# Mutations in a minibinder against an iron-sulfur cluster assembly protein

The target was an iron-sulfur cluster assembly protein.

Target sequence: MALSAVLRLGALCFSGAAAPSAARTLVAAGLQGQRRLYHEAVHDHFNNPRNVGMLDKNAAGVGTALVGKASCGDVIKLQVAVKDGIIQDAKFKTFGCGSAIASSSLATEMIIGQHVDEAFKITNKDISSHLKLPPVKIHCSVLAEEAIQAAIGDWRKKQEAVSASA

Starting binder sequence: NILSLEELRKGFKKRIKNIVEEYDDPEEAADELYELAEFYNDIKKDIYDEPSEELKEMLKFIDLILEKGGPKEVFKKFFGIQ

The two are predicted to dock like this:
Amino acid sequence: MALSAVLRLGALCFSGAAAPSAARTLVAAGLQGQRRLYHEAVHDHFNNPRNVGMLDKNAAGVGTALVGKASCGDVIKLQVAVKDGIIQDAKFKTFGCGSAIASSSLATEMIIGQHVDEAFKITNKDISSHLKLPPVKIHCSVLAEEAIQAAIGDWRKKQEAVSASA
Amino acid sequence: NILSLEELRKGFKKRIKNIVEEYDDPEEAADELYELAEFYNDIKKDIYDEPSEELKEMLKFIDLILEKGGPKEVFKKFFGIQ
């Protein structure tokens, strides 16, 4: 393990080498034989995920969600930064199959720039239709919908607490 | 909503099992397990403010896989599954 960590640091030091993190996302799919089922949009978001990262959960205007399903082990952490009701930034970290990563990535693109009320209305069908998810993978878009709603919900709770203390 | 720590642990155990069942090659299994352990550790630190004791145990498990090979066999011995 320590040797593996050193090798990854070495890859970062060389910069411009093959992207081990991209290989990680492909291997994390765990279902290499199921790549043939995925539409090109899934492959794009899987290979070039948007808005991977984190926000300071304690910063003003940040809502944070951690959602998942124990039965499959998929976990989505989604954070939104909101100013004047508009989502200014969104970041995610996801561990799961390729469709879970793609759903999370697309979700961040769909919600940035939107008012929280409009982003809250985004459904799993909006996500799965864009990605053309096969039926066996629809639960990944449901989890992404839950993440959006939970992150906005967390932000709303924080806003209510601020208003109540005024 | 925030997953409970119990639910997160159940998902973590499920993923460990899936990885060792899917990856016969010790290096591939180790890489996946290391990424999973880091993700879990980051979530525990960021969301739950918990110490990272599981990362140390996972590093021991991963080292054993790299040393002995047979990730599924090592998993059974390390976690006491009969």

All structures and effects on binding were computed predictions, not measurements.

## Trial 1: F39E

The binder bearing F39E was predicted to engage the target more tightly than the starting design. Phe39, in binder helix 2, had packed against target Val75, Lys93, Thr94 and Phe95. Glu39 lost Val75, kept the Thr94 and Phe95 contacts and formed a salt bridge with Lys93, suggesting that an acid suited this lysine's surroundings. The pose shifted, bringing binder Leu8 and Tyr40 against target Phe95. F39E was carried forward.

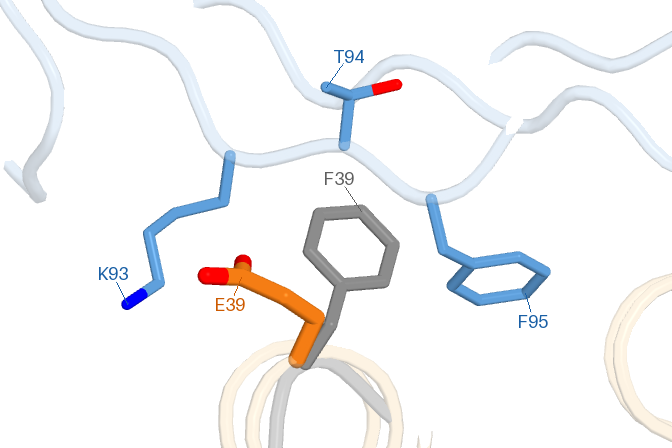
F39E near target Lys93, Thr94 and Phe95, with the old binder superimposed on the new pose (old side chain gray, new orange, target residues blue). Dashes in these pictures mark polar contacts in a single prediction; some don't hold up in repeat predictions, and the text doesn't count them.

## Trial 2: G11I and F78Y

On this prediction, G11I with F78Y would make binding weaker. In binder helix 1, Gly11 had only grazed target Gly73 and Phe95, whereas Ile11 packed against both and against Gly68, Lys69, Ala70 and Val75 in a shifted pose. Position 78, in helix 4, made no stable target contact with either side chain. The added packing did not explain the decline, and neither mutation was isolated. Both were dropped.

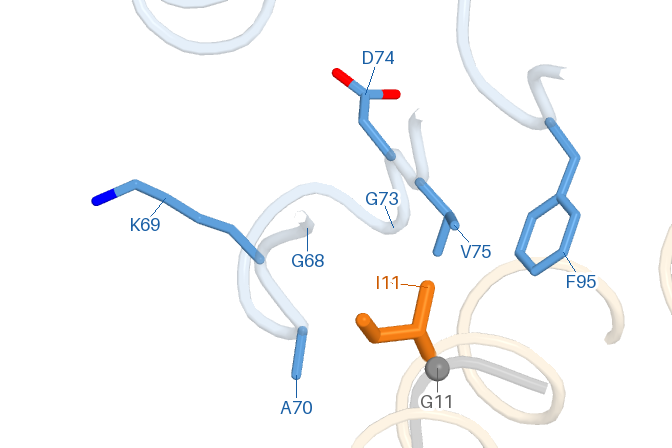
G11I near target Gly68, Lys69, Ala70, Gly73, Val75 and Phe95.

## Trial 3: L8F

Predicted engagement of the target by the L8F variant intensified. Leu8, in binder helix 1, had rested on target Val75 and Phe95. Phe8 also reached target Leu66, so the larger ring probably covered this hydrophobic patch more fully. As the pose shifted, binder Phe12 met target Phe95 and binder Tyr48 met target Leu66, while binder Leu3 left target Val67. L8F was retained alongside F39E.

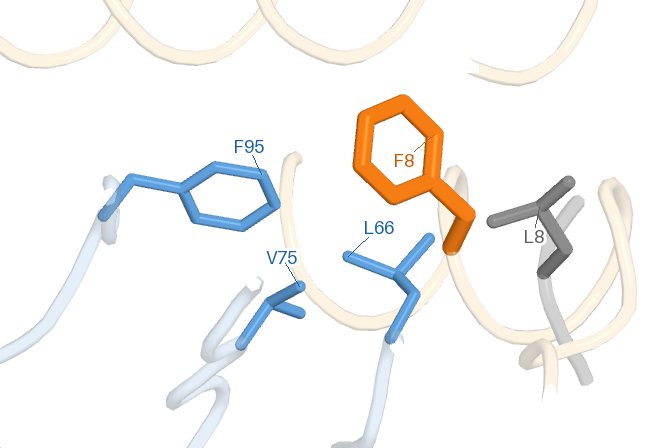
L8F near target Leu66, Val75 and Phe95.

## Trial 4: G11E and F12L

The binder bearing G11E and F12L was predicted to engage the target far less tightly than the best design so far. In helix 1, Gly11 had lain near target Gly73 and Phe95, and Phe12 had packed against Phe95. The variant could not be placed reliably. A charge facing nonpolar surface or the loss of an aromatic ring might have been responsible. Neither mutation was kept.

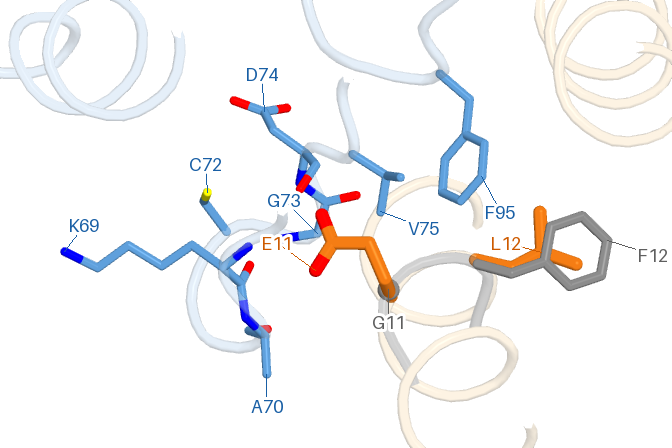
G11E and F12L, superimposed on the earlier pose, near target Gly73, Val75 and Phe95.

## Trial 5: I2E

On this prediction, I2E would make binding much weaker. Ile2, in the binder's N-terminal loop, had packed against the target strand at Ala65 and Leu66. With Glu2, the binding arrangement became uncertain, plausibly because a carboxylate was a poor partner for those nonpolar residues. Ile2 was retained.

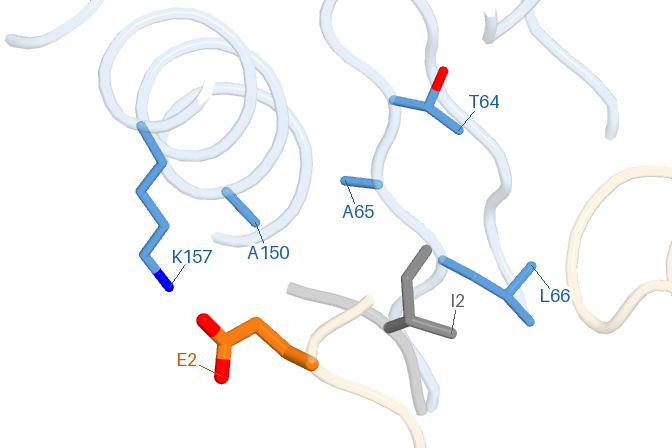
I2E near target Thr64, Ala65 and Leu66.

## Trial 6: F12I and D31N

Modelled engagement by the variant with F12I and D31N waned sharply, leaving no dependable pose. Binder Phe12 had contacted target Phe95, while Asp31, in helix 2, had only brushed target Leu7 and Leu26. As in trial 4, the ring at position 12 was removed, which suggested a role for it, although neither trial changed it alone. The pair was discarded.

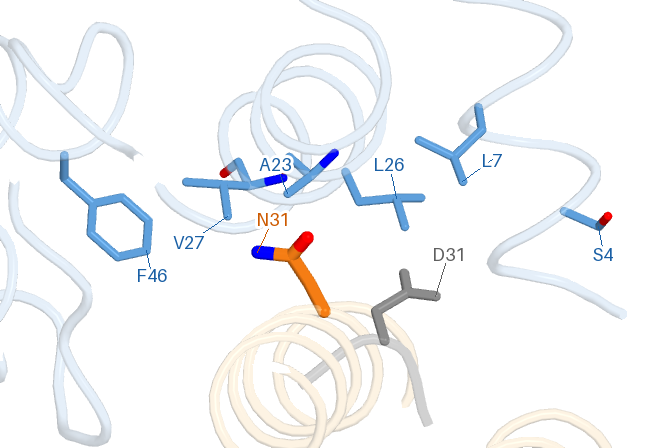
D31N near target Ser4, Leu7 and Leu26.

## Trial 7: E27W

The binder bearing E27W was expected to hold the target far less tightly than the best design so far. Glu27, in helix 2, had no persistent target contact, yet tryptophan there left the pose unresolved. The contacts offered no explanation, and the mutation was dropped.

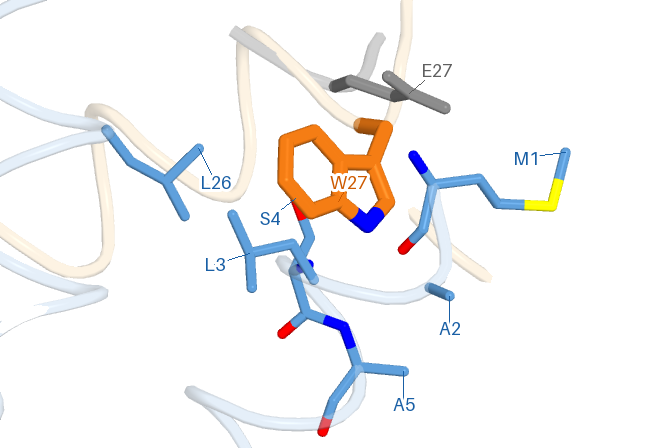
E27W, superimposed on the earlier pose, near target Leu3, Ser4, Ala5 and Leu26.

## Trial 8: F8Y and I43V

On this prediction, F8Y with I43V would weaken binding greatly. Binder Phe8 had covered target Leu66, Val75 and Phe95, and Ile43, in helix 2, had packed against target Leu66, Lys77, Lys93 and Phe95. No trustworthy pose emerged. Either the added hydroxyl or the shorter side chain could have disturbed this largely hydrophobic packing. Both mutations were set aside.

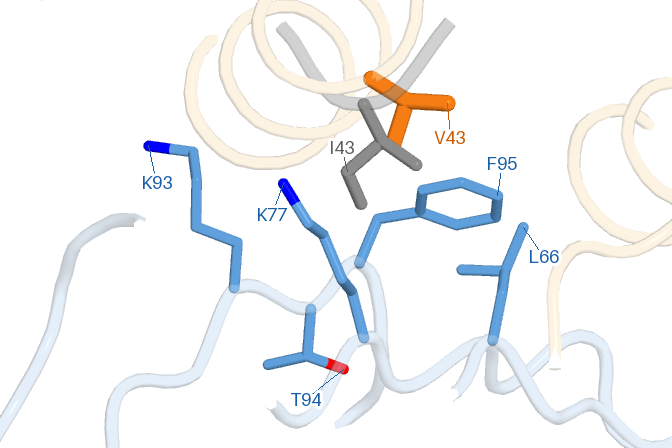
I43V, superimposed on the earlier pose, near target Leu66, Lys77, Lys93 and Phe95.

## Trial 9: L59M

Computed engagement by the L59M variant fell steeply, and its position on the target was uncertain. Leu59, in binder helix 3, had made only glancing contact with target Arg8, which hardly accounted for so large an effect. Leu59 was kept.

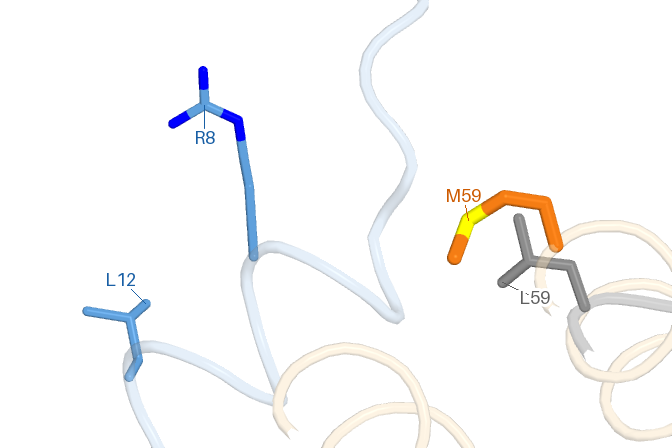
L59M near target Arg8 and Leu12.

## Trial 10: D46E and L66V

The binder bearing D46E and L66V was predicted to bind far less tightly than the best design so far. Asp46, in helix 2, had packed against target Met54, formed a backbone hydrogen bond with Lys57 and made a salt bridge with Lys77. Binder Leu66, in helix 3, had scarcely reached target Ser4. The variant lacked a reliable pose. The longer acid may have fitted poorly, or valine may have unsettled helix 3. Neither was adopted.

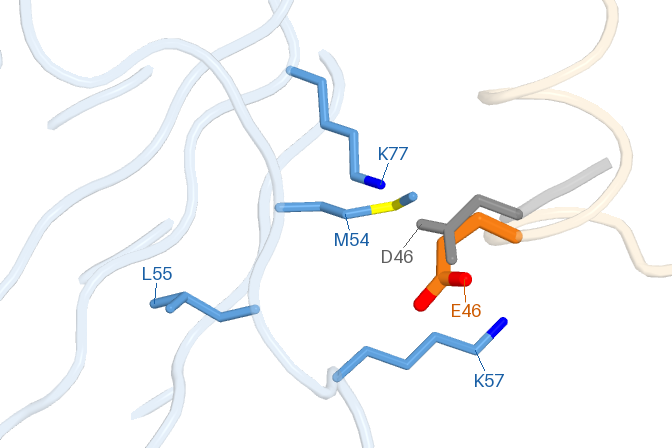
D46E near target Met54, Lys57 and Lys77.

## Trial 11: D31S

On this prediction, D31S would leave binding about the same. Binder Asp31 had only skimmed target Leu7 and Leu26, and Ser31 made no lasting contact in the shifted pose. The charge at this peripheral position therefore appeared dispensable. The mutation was not carried forward.

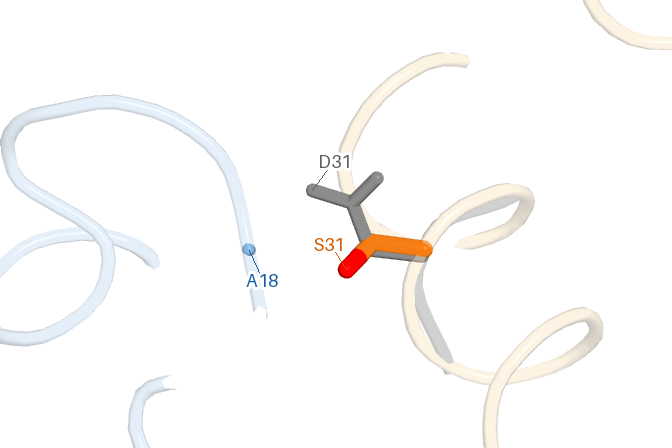
D31S near target Ala18, with the old binder superimposed on the new pose.

## Trial 12: G11I and K14Q

Predicted engagement by the variant with G11I and K14Q intensified. Where binder Gly11 had made little contact, Ile11 packed against target Gly68, Lys69, Ala70, Gly73, Asp74 and Val75. One turn along helix 1, Lys14 had touched target Cys72 and Gly73, whereas Gln14 kept only Gly73. Binder Arg15 gained a hydrogen bond to the target Gly96 backbone, and binder Phe12 left target Phe95.

Isoleucine plausibly filled space that glycine had left empty. However, G11I had also been part of the decline in trial 2, with another partner and before L8F, so neither mutation could be credited alone. Both were carried forward.

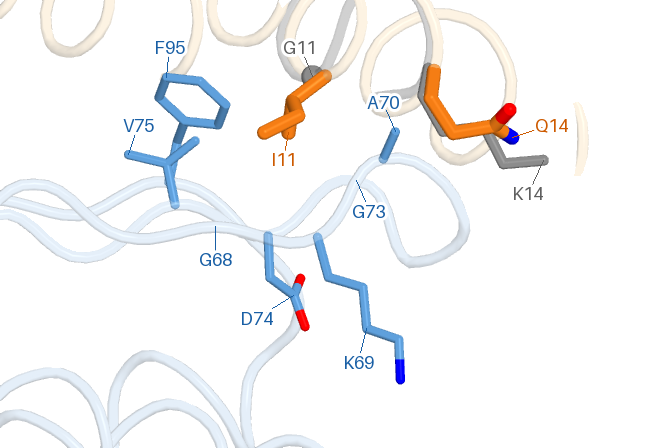
G11I and K14Q near target Gly68, Lys69, Ala70, Gly73, Asp74 and Val75.

## Trial 13: D42A

The binder bearing D42A was predicted to engage the target about as tightly as the best design so far. Asp42, in helix 2, had packed against target Met54 and Lys93 and formed a salt bridge with the lysine. Ala42 kept only the Lys93 packing. The bridge seemed dispensable, perhaps because binder Glu39 also paired with Lys93. Asp42 remained in place.

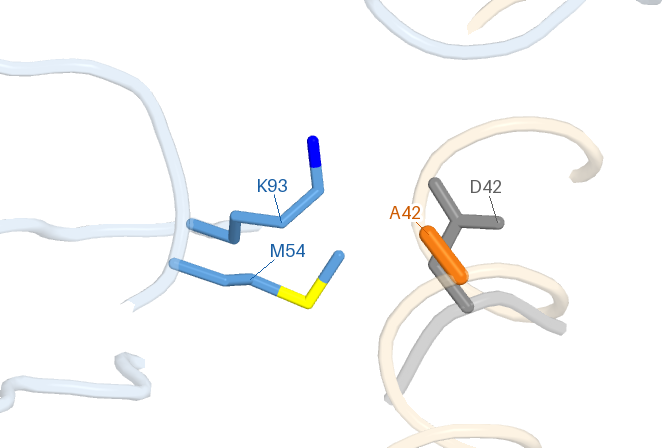
D42A near target Met54 and Lys93.

## Trial 14: I43V

On this prediction, I43V would make binding much weaker. Binder Ile43 had contacted target Leu66, Lys77, Lys93 and Phe95, but Val43 reached only Leu66. Valine was apparently too short to span these hydrophobic side chains and lysine stems. I43V alone could thus have accounted for trial 8, leaving the effect of F8Y unknown. Ile43 was retained.

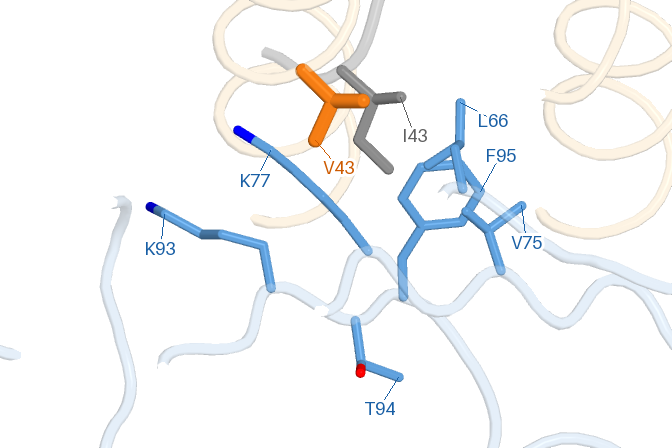
I43V near target Leu66, Lys77, Lys93 and Phe95.

## Trial 15: Q14Y

Modelled engagement by the Q14Y variant waned. Binder Gln14 had touched only target Gly73, while Tyr14 spread over Ala70, Ser71, Cys72 and Gly73 and hydrogen-bonded to the Ser71 backbone. Despite these and some distant gains, binder Ile11 lost target Asp74, and binder Arg15 lost its Phe95 packing and Gly96 hydrogen bond. The bulky ring may have displaced its neighbours. Q14Y was dropped.

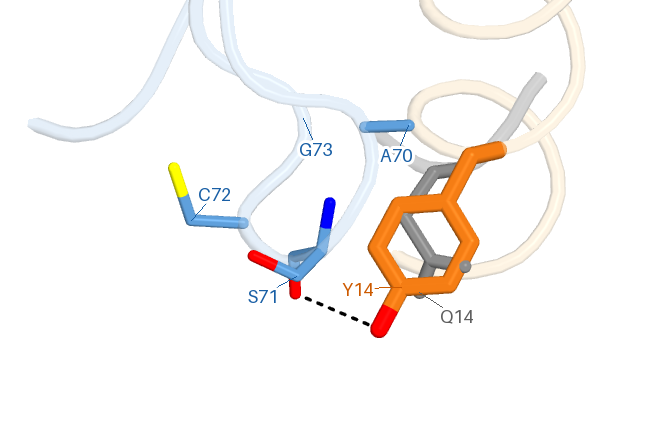
Q14Y near target Ala70, Ser71, Cys72 and Gly73.

## Trial 16: D42N

The binder bearing D42N was predicted to engage the target less tightly than the best design so far. Asn42 lost the salt bridge and barely reached target Lys93, and binder positions 42 and 46 both left target Met54. Since alanine had been tolerated, lost charge alone was an unlikely cause. The loss of Lys93 packing, which alanine had preserved, may have mattered more. Asp42 was kept.

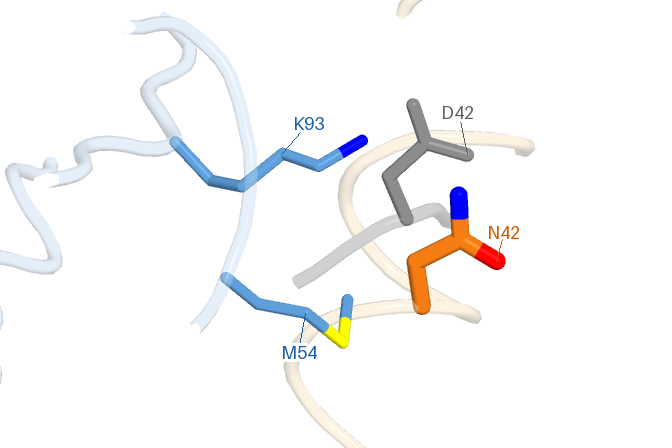
D42N near target Met54 and Lys93.

## Final design and target preferences

The best design came from trial 12 and carried L8F, G11I, K14Q and F39E. It had a confidently modelled interface and was predicted to bind far better than the starting design.

Final binder sequence: NILSLEEFRKIFKQRIKNIVEEYDDPEEAADELYELAEEYNDIKKDIYDEPSEELKEMLKFIDLILEKGGPKEVFKKFFGIQ

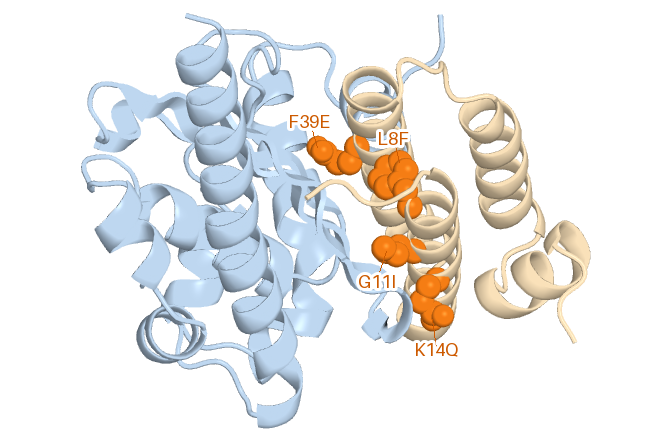
The final complex, with the target pale blue, the binder pale orange and side chains that differ from the start as orange spheres.

The predictions favored hydrophobic coverage of target Leu66, Val75 and Phe95, with phenylalanine at binder position 8 and isoleucine at 43. At the binder's N terminus, they favored nonpolar Ile2, flanked by backbone hydrogen bonds from Asn1 and Leu3 to target Leu66. Ile11 with Gln14 suited the target surface around Gly73, with binder Arg15 reaching the target Gly96 backbone. Acidic binder residues met the target lysines, Glu39 at Lys93 and Asp46 at Lys77, while position 42 accepted aspartate or alanine.

The predictions disfavored glutamate at binder position 2, valine at 43, tyrosine at 14 and asparagine at 42. They also disfavored E27W and L59M, despite little target contact at either position. Replacing binder Phe12 or Asp46 fared badly, but only paired mutations tested those positions.